# Designing a minibinder against hemerythrin

Target, bacterial hemerythrin: MSMPLIEWTAELSVGIKSIDEQHKKLINMINALNDAMLTGGSNELLGKIFSGLAAYTQKHFAYEENMFAEFGYSDSQEHKRQHTELIAQVIELKERFIENPQGTISADLMLFLKRWLTNHILRTDKEYTEFLLSKGVK

Starting binder: NRKLIDFLAHYFDNFFDSSMAAASDLDGDGGAGERARRRLRRLRDRFYATYRRARRTGSEADLLEAVRIMLAL

This is the structural model for those sequences.
Amino acid sequence: MSMPLIEWTAELSVGIKSIDEQHKKLINMINALNDAMLTGGSNELLGKIFSGLAAYTQKHFAYEENMFAEFGYSDSQEHKRQHTELIAQVIELKERFIENPQGTISADLMLFLKRWLTNHILRTDKEYTEFLLSKGVK
Amino acid sequence: NRKLIDFLAHYFDNFFDSSMAAASDLDGDGGAGERARRRLRRLRDRFYATYRRARRTGSEADLLEAVRIMLAL
């Protein structure tokens, strides 16, 4: 059995259960998309999974932003700006590769999605952990 | 399609487990957590009925429906 494109490890944990579970959902969607591509899934199937990923990304970022607003996270505006940029990237990819009749899902796109998610988690999402824990979020 | 069908239950179980864990955050909120878990279990029952049909028939339509249910978690 091949390894998943993104393997969950403790390094990816941001230390907050609800957020870690949502990150696992995003990882699971990217891995499912990659496996569907590798097994020759139809463009309709690939598009459905990608659209689910794009929709869940927006839901997940809204969840984080609502917590930032509720607890008054000082870097919330910069984090929200990064969320806006990441959402725009996913939407542009959807239009370019899923909704375009000549577009296709490729290994290069899957590697971009892997880096897109894991870099955001490792470089940005971990910054809020100490703050949210100090507010009693678990 | 057989190989993709074989992986789909694995991905569904991962989505289901994550959603059940998230529902626990609603415990103590007027039964909202238990309502969420009941909805998730109904989706699981529908998923596995559709998944078993997709495995038996090889139908692309059944595969797409199973995926739709998975994404509704």

All structures and outcomes here are computed predictions about the interface, not measurements.

1. The template, meaning the best design so far, is at first the starting binder. Its Y11, in helix 1, lies against target N28, N31, A32 and D35, and hydrogen-bonds to D35 and the backbone of N31. How does the Y11->F mutant bind by comparison? Result: It is predicted to bind far more weakly, so Y11 stays. The mutant cannot be placed reliably on the target. Since phenylalanine lacks only the hydroxyl, that group's hydrogen bonds probably help anchor the helix.

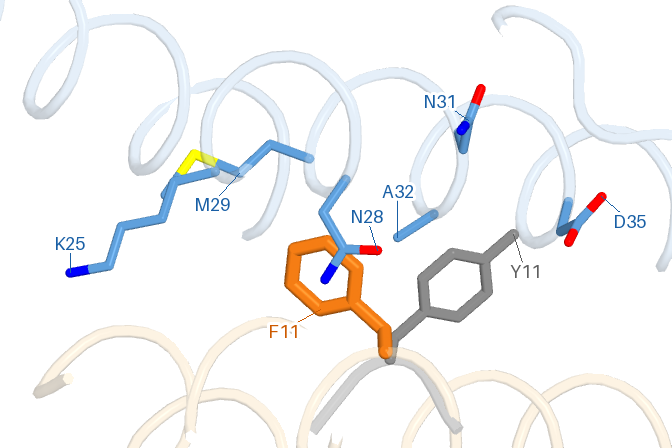
Y11->F, laid onto the template's pose, is shown with target K25, N28, M29, N31, A32 and D35 in blue, the old side chain in gray and the new one in orange. The close-ups each come from a single predicted structure, whose polar contacts are dashed; the text follows the consensus of the predictions, so the two can differ.

2. Binder R68, in helix 3, only grazes target K48. Should R68->D go into the next round of design? Result: Yes; it is predicted to boost binding greatly, and this mutant becomes the template. D68 rests against K48 and forms a salt bridge with it. The likely reason is that a positive charge beside the lysine gives way to a negative one that attracts it.

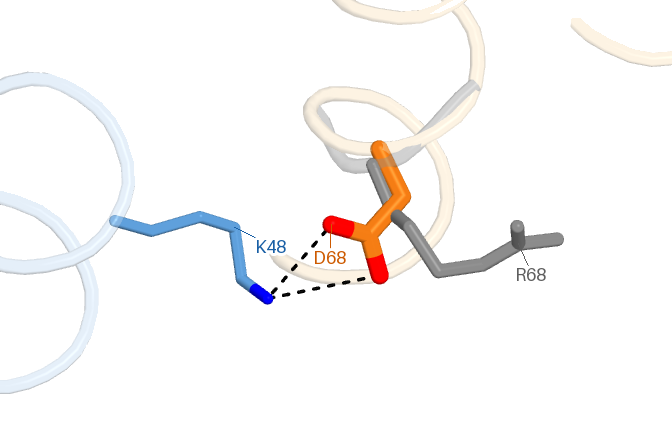
R68->D is shown beside target K48.

3. Would D68->Y, which puts an aromatic ring in place of the binder's salt-bridge partner for target K48, hurt binding? Result: Yes, it is predicted to hurt badly, and D68 stays. No dependable bound arrangement emerges, so the new contacts are unknown. Neither arginine nor tyrosine matches aspartate here, which suggests that the negative charge matters.

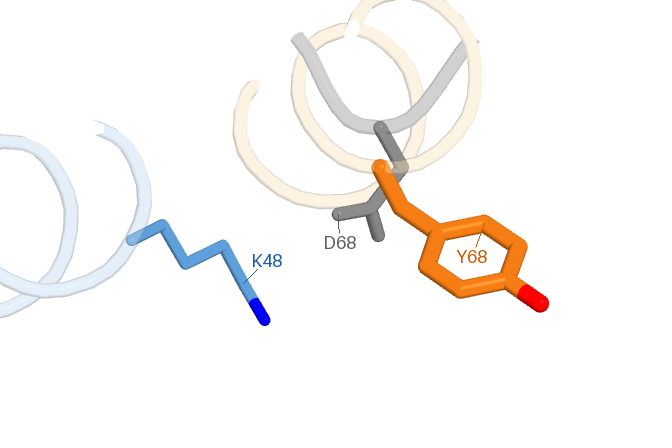
D68->Y is shown beside target K48.

4. Binder S18, in helix 1, hydrogen-bonds to target E21 and touches K25. Does the S18->K mutant bind more tightly than the template? Result: No; predicted binding is weaker, and the swap is dropped. The new lysine only brushes target E21 and K24, and binder N14 loses its packing against target N28. A long, positive side chain may be unwelcome so close to target K24 and K25.

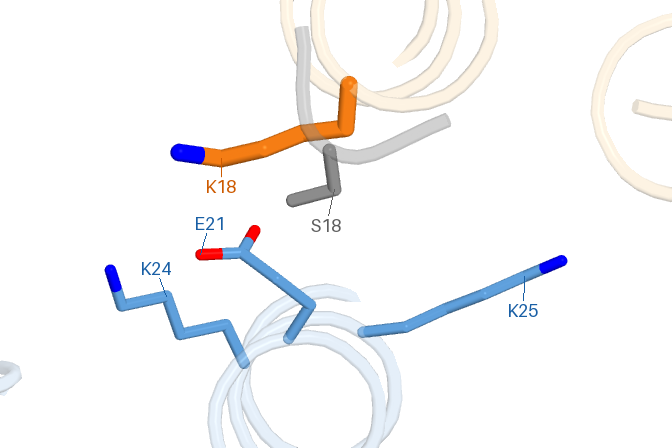
S18->K is shown with target E21, K24 and K25.

5. Binder F15, in helix 1, sits against target K25, N28 and M29. How does the F15->M mutant compare with the template? Result: It is predicted to bind more tightly and becomes the new template. M15 keeps the same partners, while binder V67 now reaches target I49 and binder L71 reaches target M29, although binder Y11 loses its bond to the backbone of target N31. A slimmer, flexible hydrophobic side chain may let helix 3 settle closer to the target.

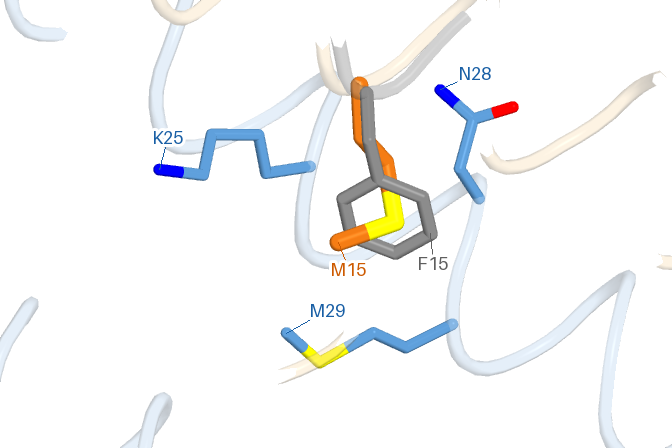
F15->M is shown with target K25, N28 and M29.

6. Binder K3, near the start of helix 1, makes no lasting contact with the target in this template. Is K3->R worth carrying forward? Result: It is optional; predicted binding is about the same, and K3 stays. The arginine just skims target T39. Exchanging one positive residue for another at the rim of the interface probably offers the target little that is new.

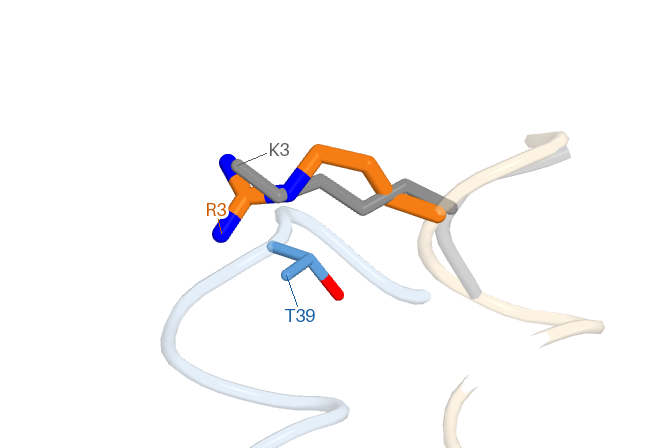
K3->R is shown beside target T39.

7. Binder S24, toward the other end of helix 1, has only glancing contact with target K17. Would S24->E hurt how the binder sticks? Result: No, the prediction shows no real effect, and the template is unchanged. E24 does form a salt bridge with K17. The contacts do not explain why this brings no gain, though exposed charge pairs often earn little because water already solvates both partners well.

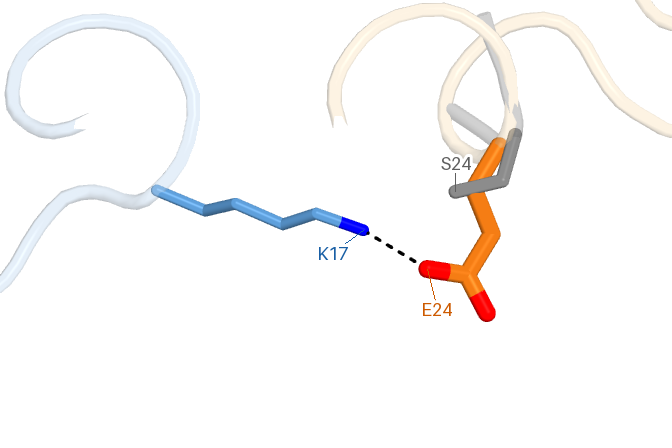
S24->E is shown beside target K17.

8. Binder S18 now lies against target E21 and K25 and still hydrogen-bonds to E21. Does S18->N tighten binding? Result: No, computed binding is essentially unchanged, so S18 stays. The asparagine leans on target K24 instead, and neighboring binder residues S19 and A21 lose contacts too. The bond to E21 therefore looks dispensable, which suggests that lysine's trouble at this position comes from its charge or length.

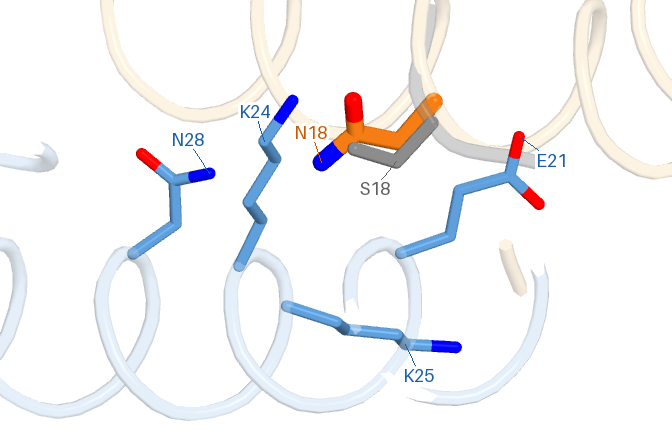
S18->N is shown with target E21, K24, K25 and N28.

9. Binder N14, in helix 1, touches and hydrogen-bonds to target N28, while binder L64, in helix 3, nestles against target E44, L45 and K48. How does a mutant with both N14->S and L64->W bind? Result: It is predicted to bind far more weakly than the template, and neither swap is kept. S14 hardly reaches N28, and W64 retains E44 and K48 but loses L45. Serine may be too short for the hydrogen bond, or tryptophan too bulky for the leucine's place; this mutant cannot separate the two.

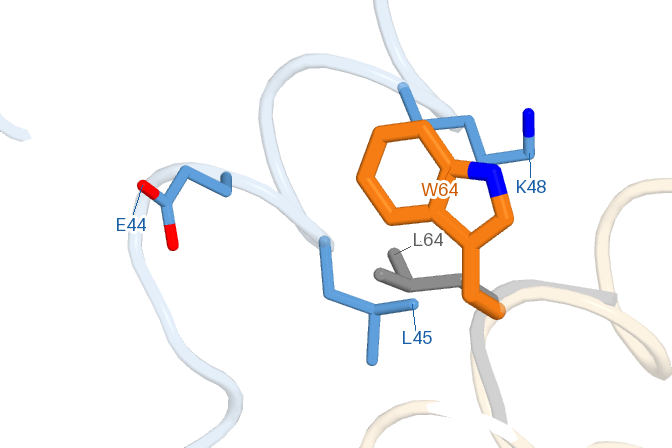
L64->W is shown with target E44, L45 and K48.

10. Binder Y11 still spans target N28, N31, A32 and D35, with a hydrogen bond to D35. Should Y11->E go into the next round? Result: No; it is predicted to undermine binding, so Y11 remains. E11 touches N28, N31 and A32 but brings a negative charge close to D35, and binder N14 loses its hold on N28. Like phenylalanine, glutamate cannot donate a hydrogen bond to D35, a plausible shared cause of both losses.

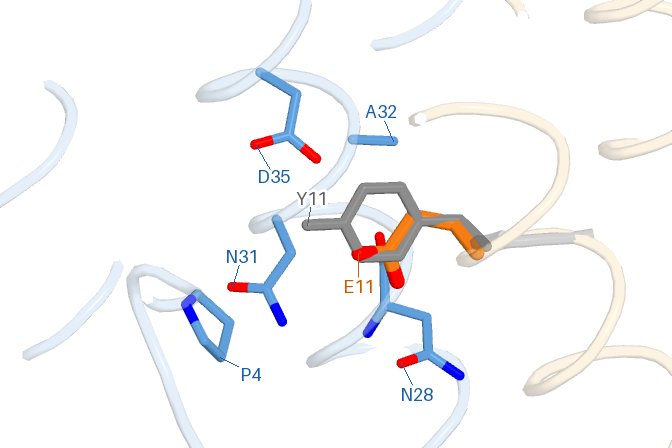
Y11->E is shown with target P4, N28, N31, A32 and D35.

11. Would N14->R, which lengthens a binder side chain that touches and hydrogen-bonds to target N28, hurt binding? Result: No, it is expected to have no real effect, and the template keeps N14. The arginine preserves both kinds of contact with N28. The position seems to accept a longer, charged residue when it can still supply the hydrogen bond.

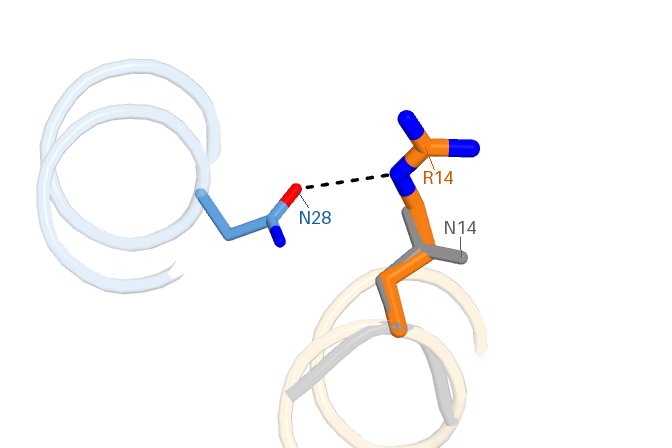
N14->R is shown beside target N28.

12. Binder M15 fits against target K25, N28 and M29. Does the M15->Y mutant bind more tightly than the template? Result: No; modelled binding is far weaker, and M15 stays. The tyrosine touches N28 and M29 and hydrogen-bonds to the backbone of K25, but binder V67 and L71 part from target I49 and M29, respectively. Those same contacts appear when methionine replaces phenylalanine, so a rigid ring may hold helix 3 away, at a cost the new hydrogen bond does not repay.

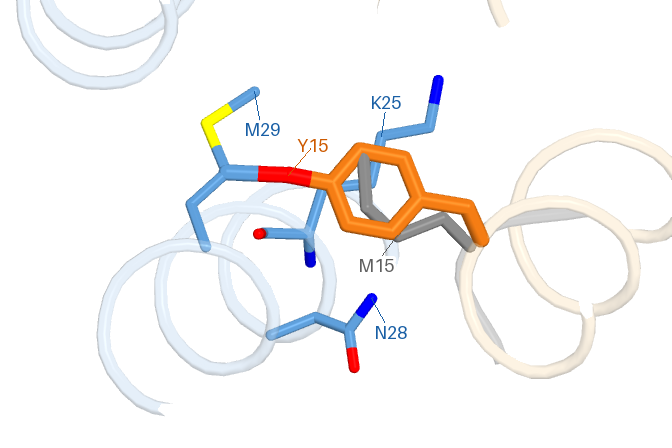
M15->Y is shown with target K25, N28 and M29.

13. Binder D25, in helix 1, rests against target K17 and forms a salt bridge with it. How does the D25->E mutant bind? Result: It is predicted to bind about as the template does, and D25 is retained. Glutamate keeps both the packing and the salt bridge, though the backbone of binder A21 loses a hydrogen bond to K17. The flexible lysine can probably accommodate an acid of either length.

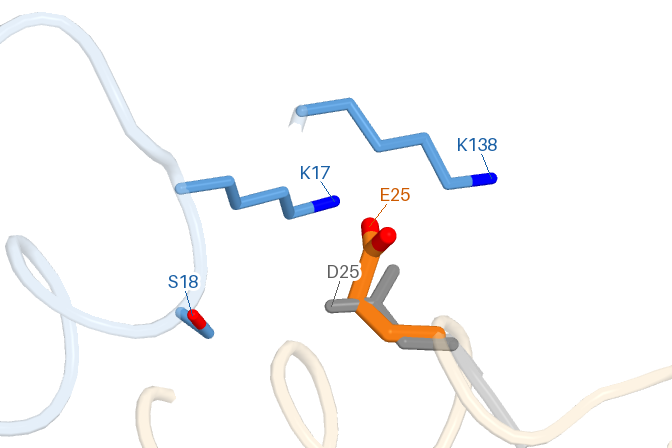
D25->E is shown with target K17, S18 and K138.

14. Binder N14 presents a small amide to target N28, touching it and sharing a hydrogen bond. Does N14->Y belong in the next round? Result: No; it is predicted to undermine binding severely and is set aside. Y14 lies against target K24 and N28 without the hydrogen bond, and binder M15 and S18 both lose packing against target K25. Since arginine is tolerated, size alone is an unlikely cause; a stiff ring that misses the bond and unsettles its neighbors fits better.

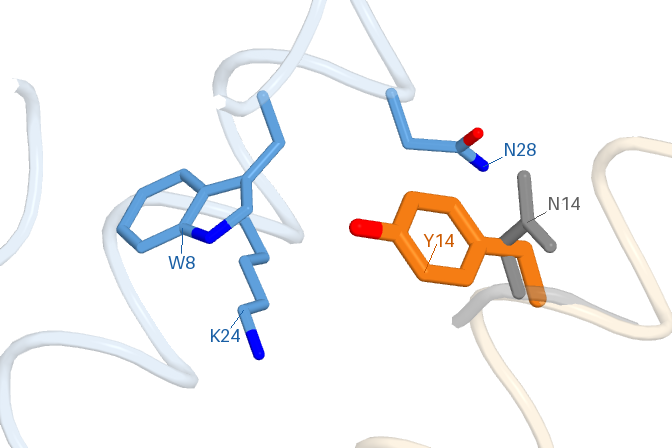
N14->Y is shown with target W8, K24 and N28.

15. In helix 1, binder F7 touches target M1, D35 and T39, while binder A22 has no consistent partner. Would F7->P together with A22->E hurt binding? Result: No, the pair is actually predicted to help, and this mutant becomes the template. E22 hydrogen-bonds to target Q22 and forms a salt bridge with target K25. P7 scarcely meets D35, but binder L4 now reaches it. Binder Y11 regains its bond to the backbone of target N31, while binder D25 loses its bridge to target K17. The new polar contacts are a plausible source of the gain, but neither swap is tested alone, so neither can take the credit.

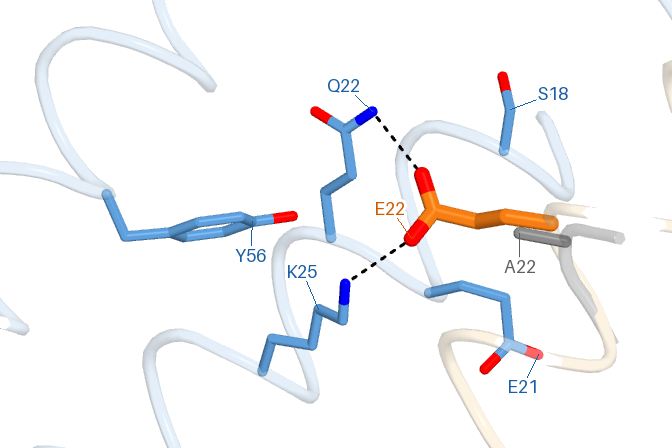
A22->E is shown with target S18, E21, Q22, K25 and Y56.

16. Binder M15 contacts target K25, N28 and M29, and binder L71, in helix 3, contacts target M29, K48 and G52. Does a mutant with M15->F and L71->Q bind more tightly than the template? Result: No; predicted binding is weaker, and both swaps are dropped. F15 keeps methionine's partners, while Q71 trades the leucine's packing for a hydrogen bond to the backbone of K48. The earlier comparison at position 15 suggests that phenylalanine contributes to the loss. Removing a hydrophobic side chain at 71 may add to it, but its share is unknown.

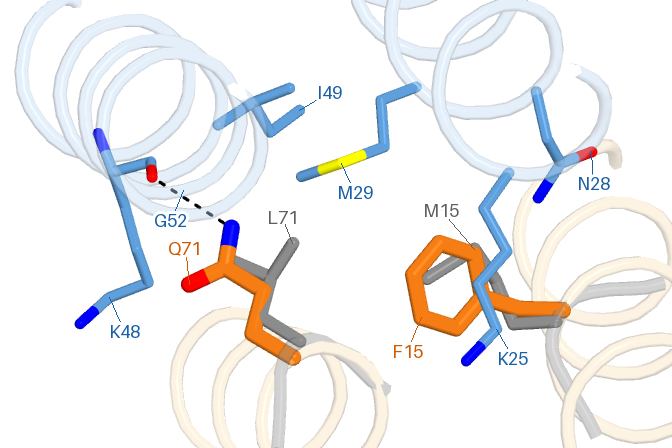
M15->F and L71->Q are shown with target K25, N28, M29, K48, I49 and G52.

The best design overall is mutant 15, which carries F7->P, F15->M, A22->E and R68->D. Its interface is modelled with confidence, and it is predicted to bind far more tightly than the starting binder.

Final binder: NRKLIDPLAHYFDNMFDSSMAEASDLDGDGGAGERARRRLRRLRDRFYATYRRARRTGSEADLLEAVDIMLAL

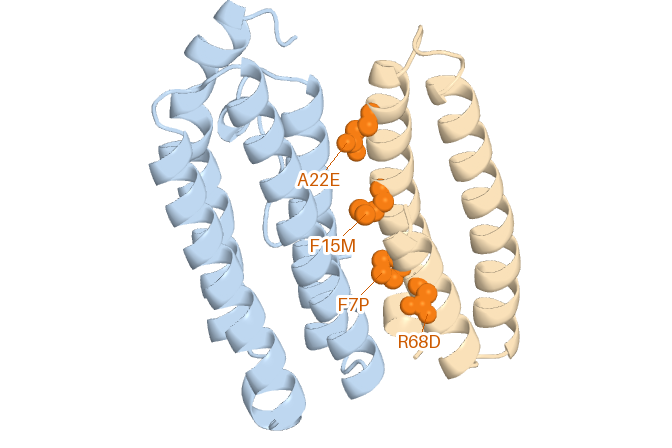
The whole final complex is shown with the target in pale blue, the binder in pale orange and the side chains that differ from the start as orange spheres.

Against this target, the predictions favor a binder that engages through helices 1 and 3. In helix 1, they favor tyrosine at 11, with its hydroxyl directed at target D35 and the backbone of N31; a side chain at 14 that can hydrogen-bond to target N28, such as asparagine or arginine; and flexible, hydrophobic methionine at 15, against target M29. In helix 3, they favor aspartate at 68, paired with target K48. The leucines at 64 and 71, which meet target L45 and M29 respectively, and glutamate at 22, which faces target Q22 and K25 and arrives with proline at 7, are supported only by paired swaps.

The predictions disfavor removing the hydroxyl at binder position 11 or putting an acid there, tyrosine at 14, aromatic rings at 15, lysine at 18, and arginine or tyrosine at 68. The swaps tried at peripheral positions 3, 24 and 25 make little difference to predicted binding, even when one adds a salt bridge.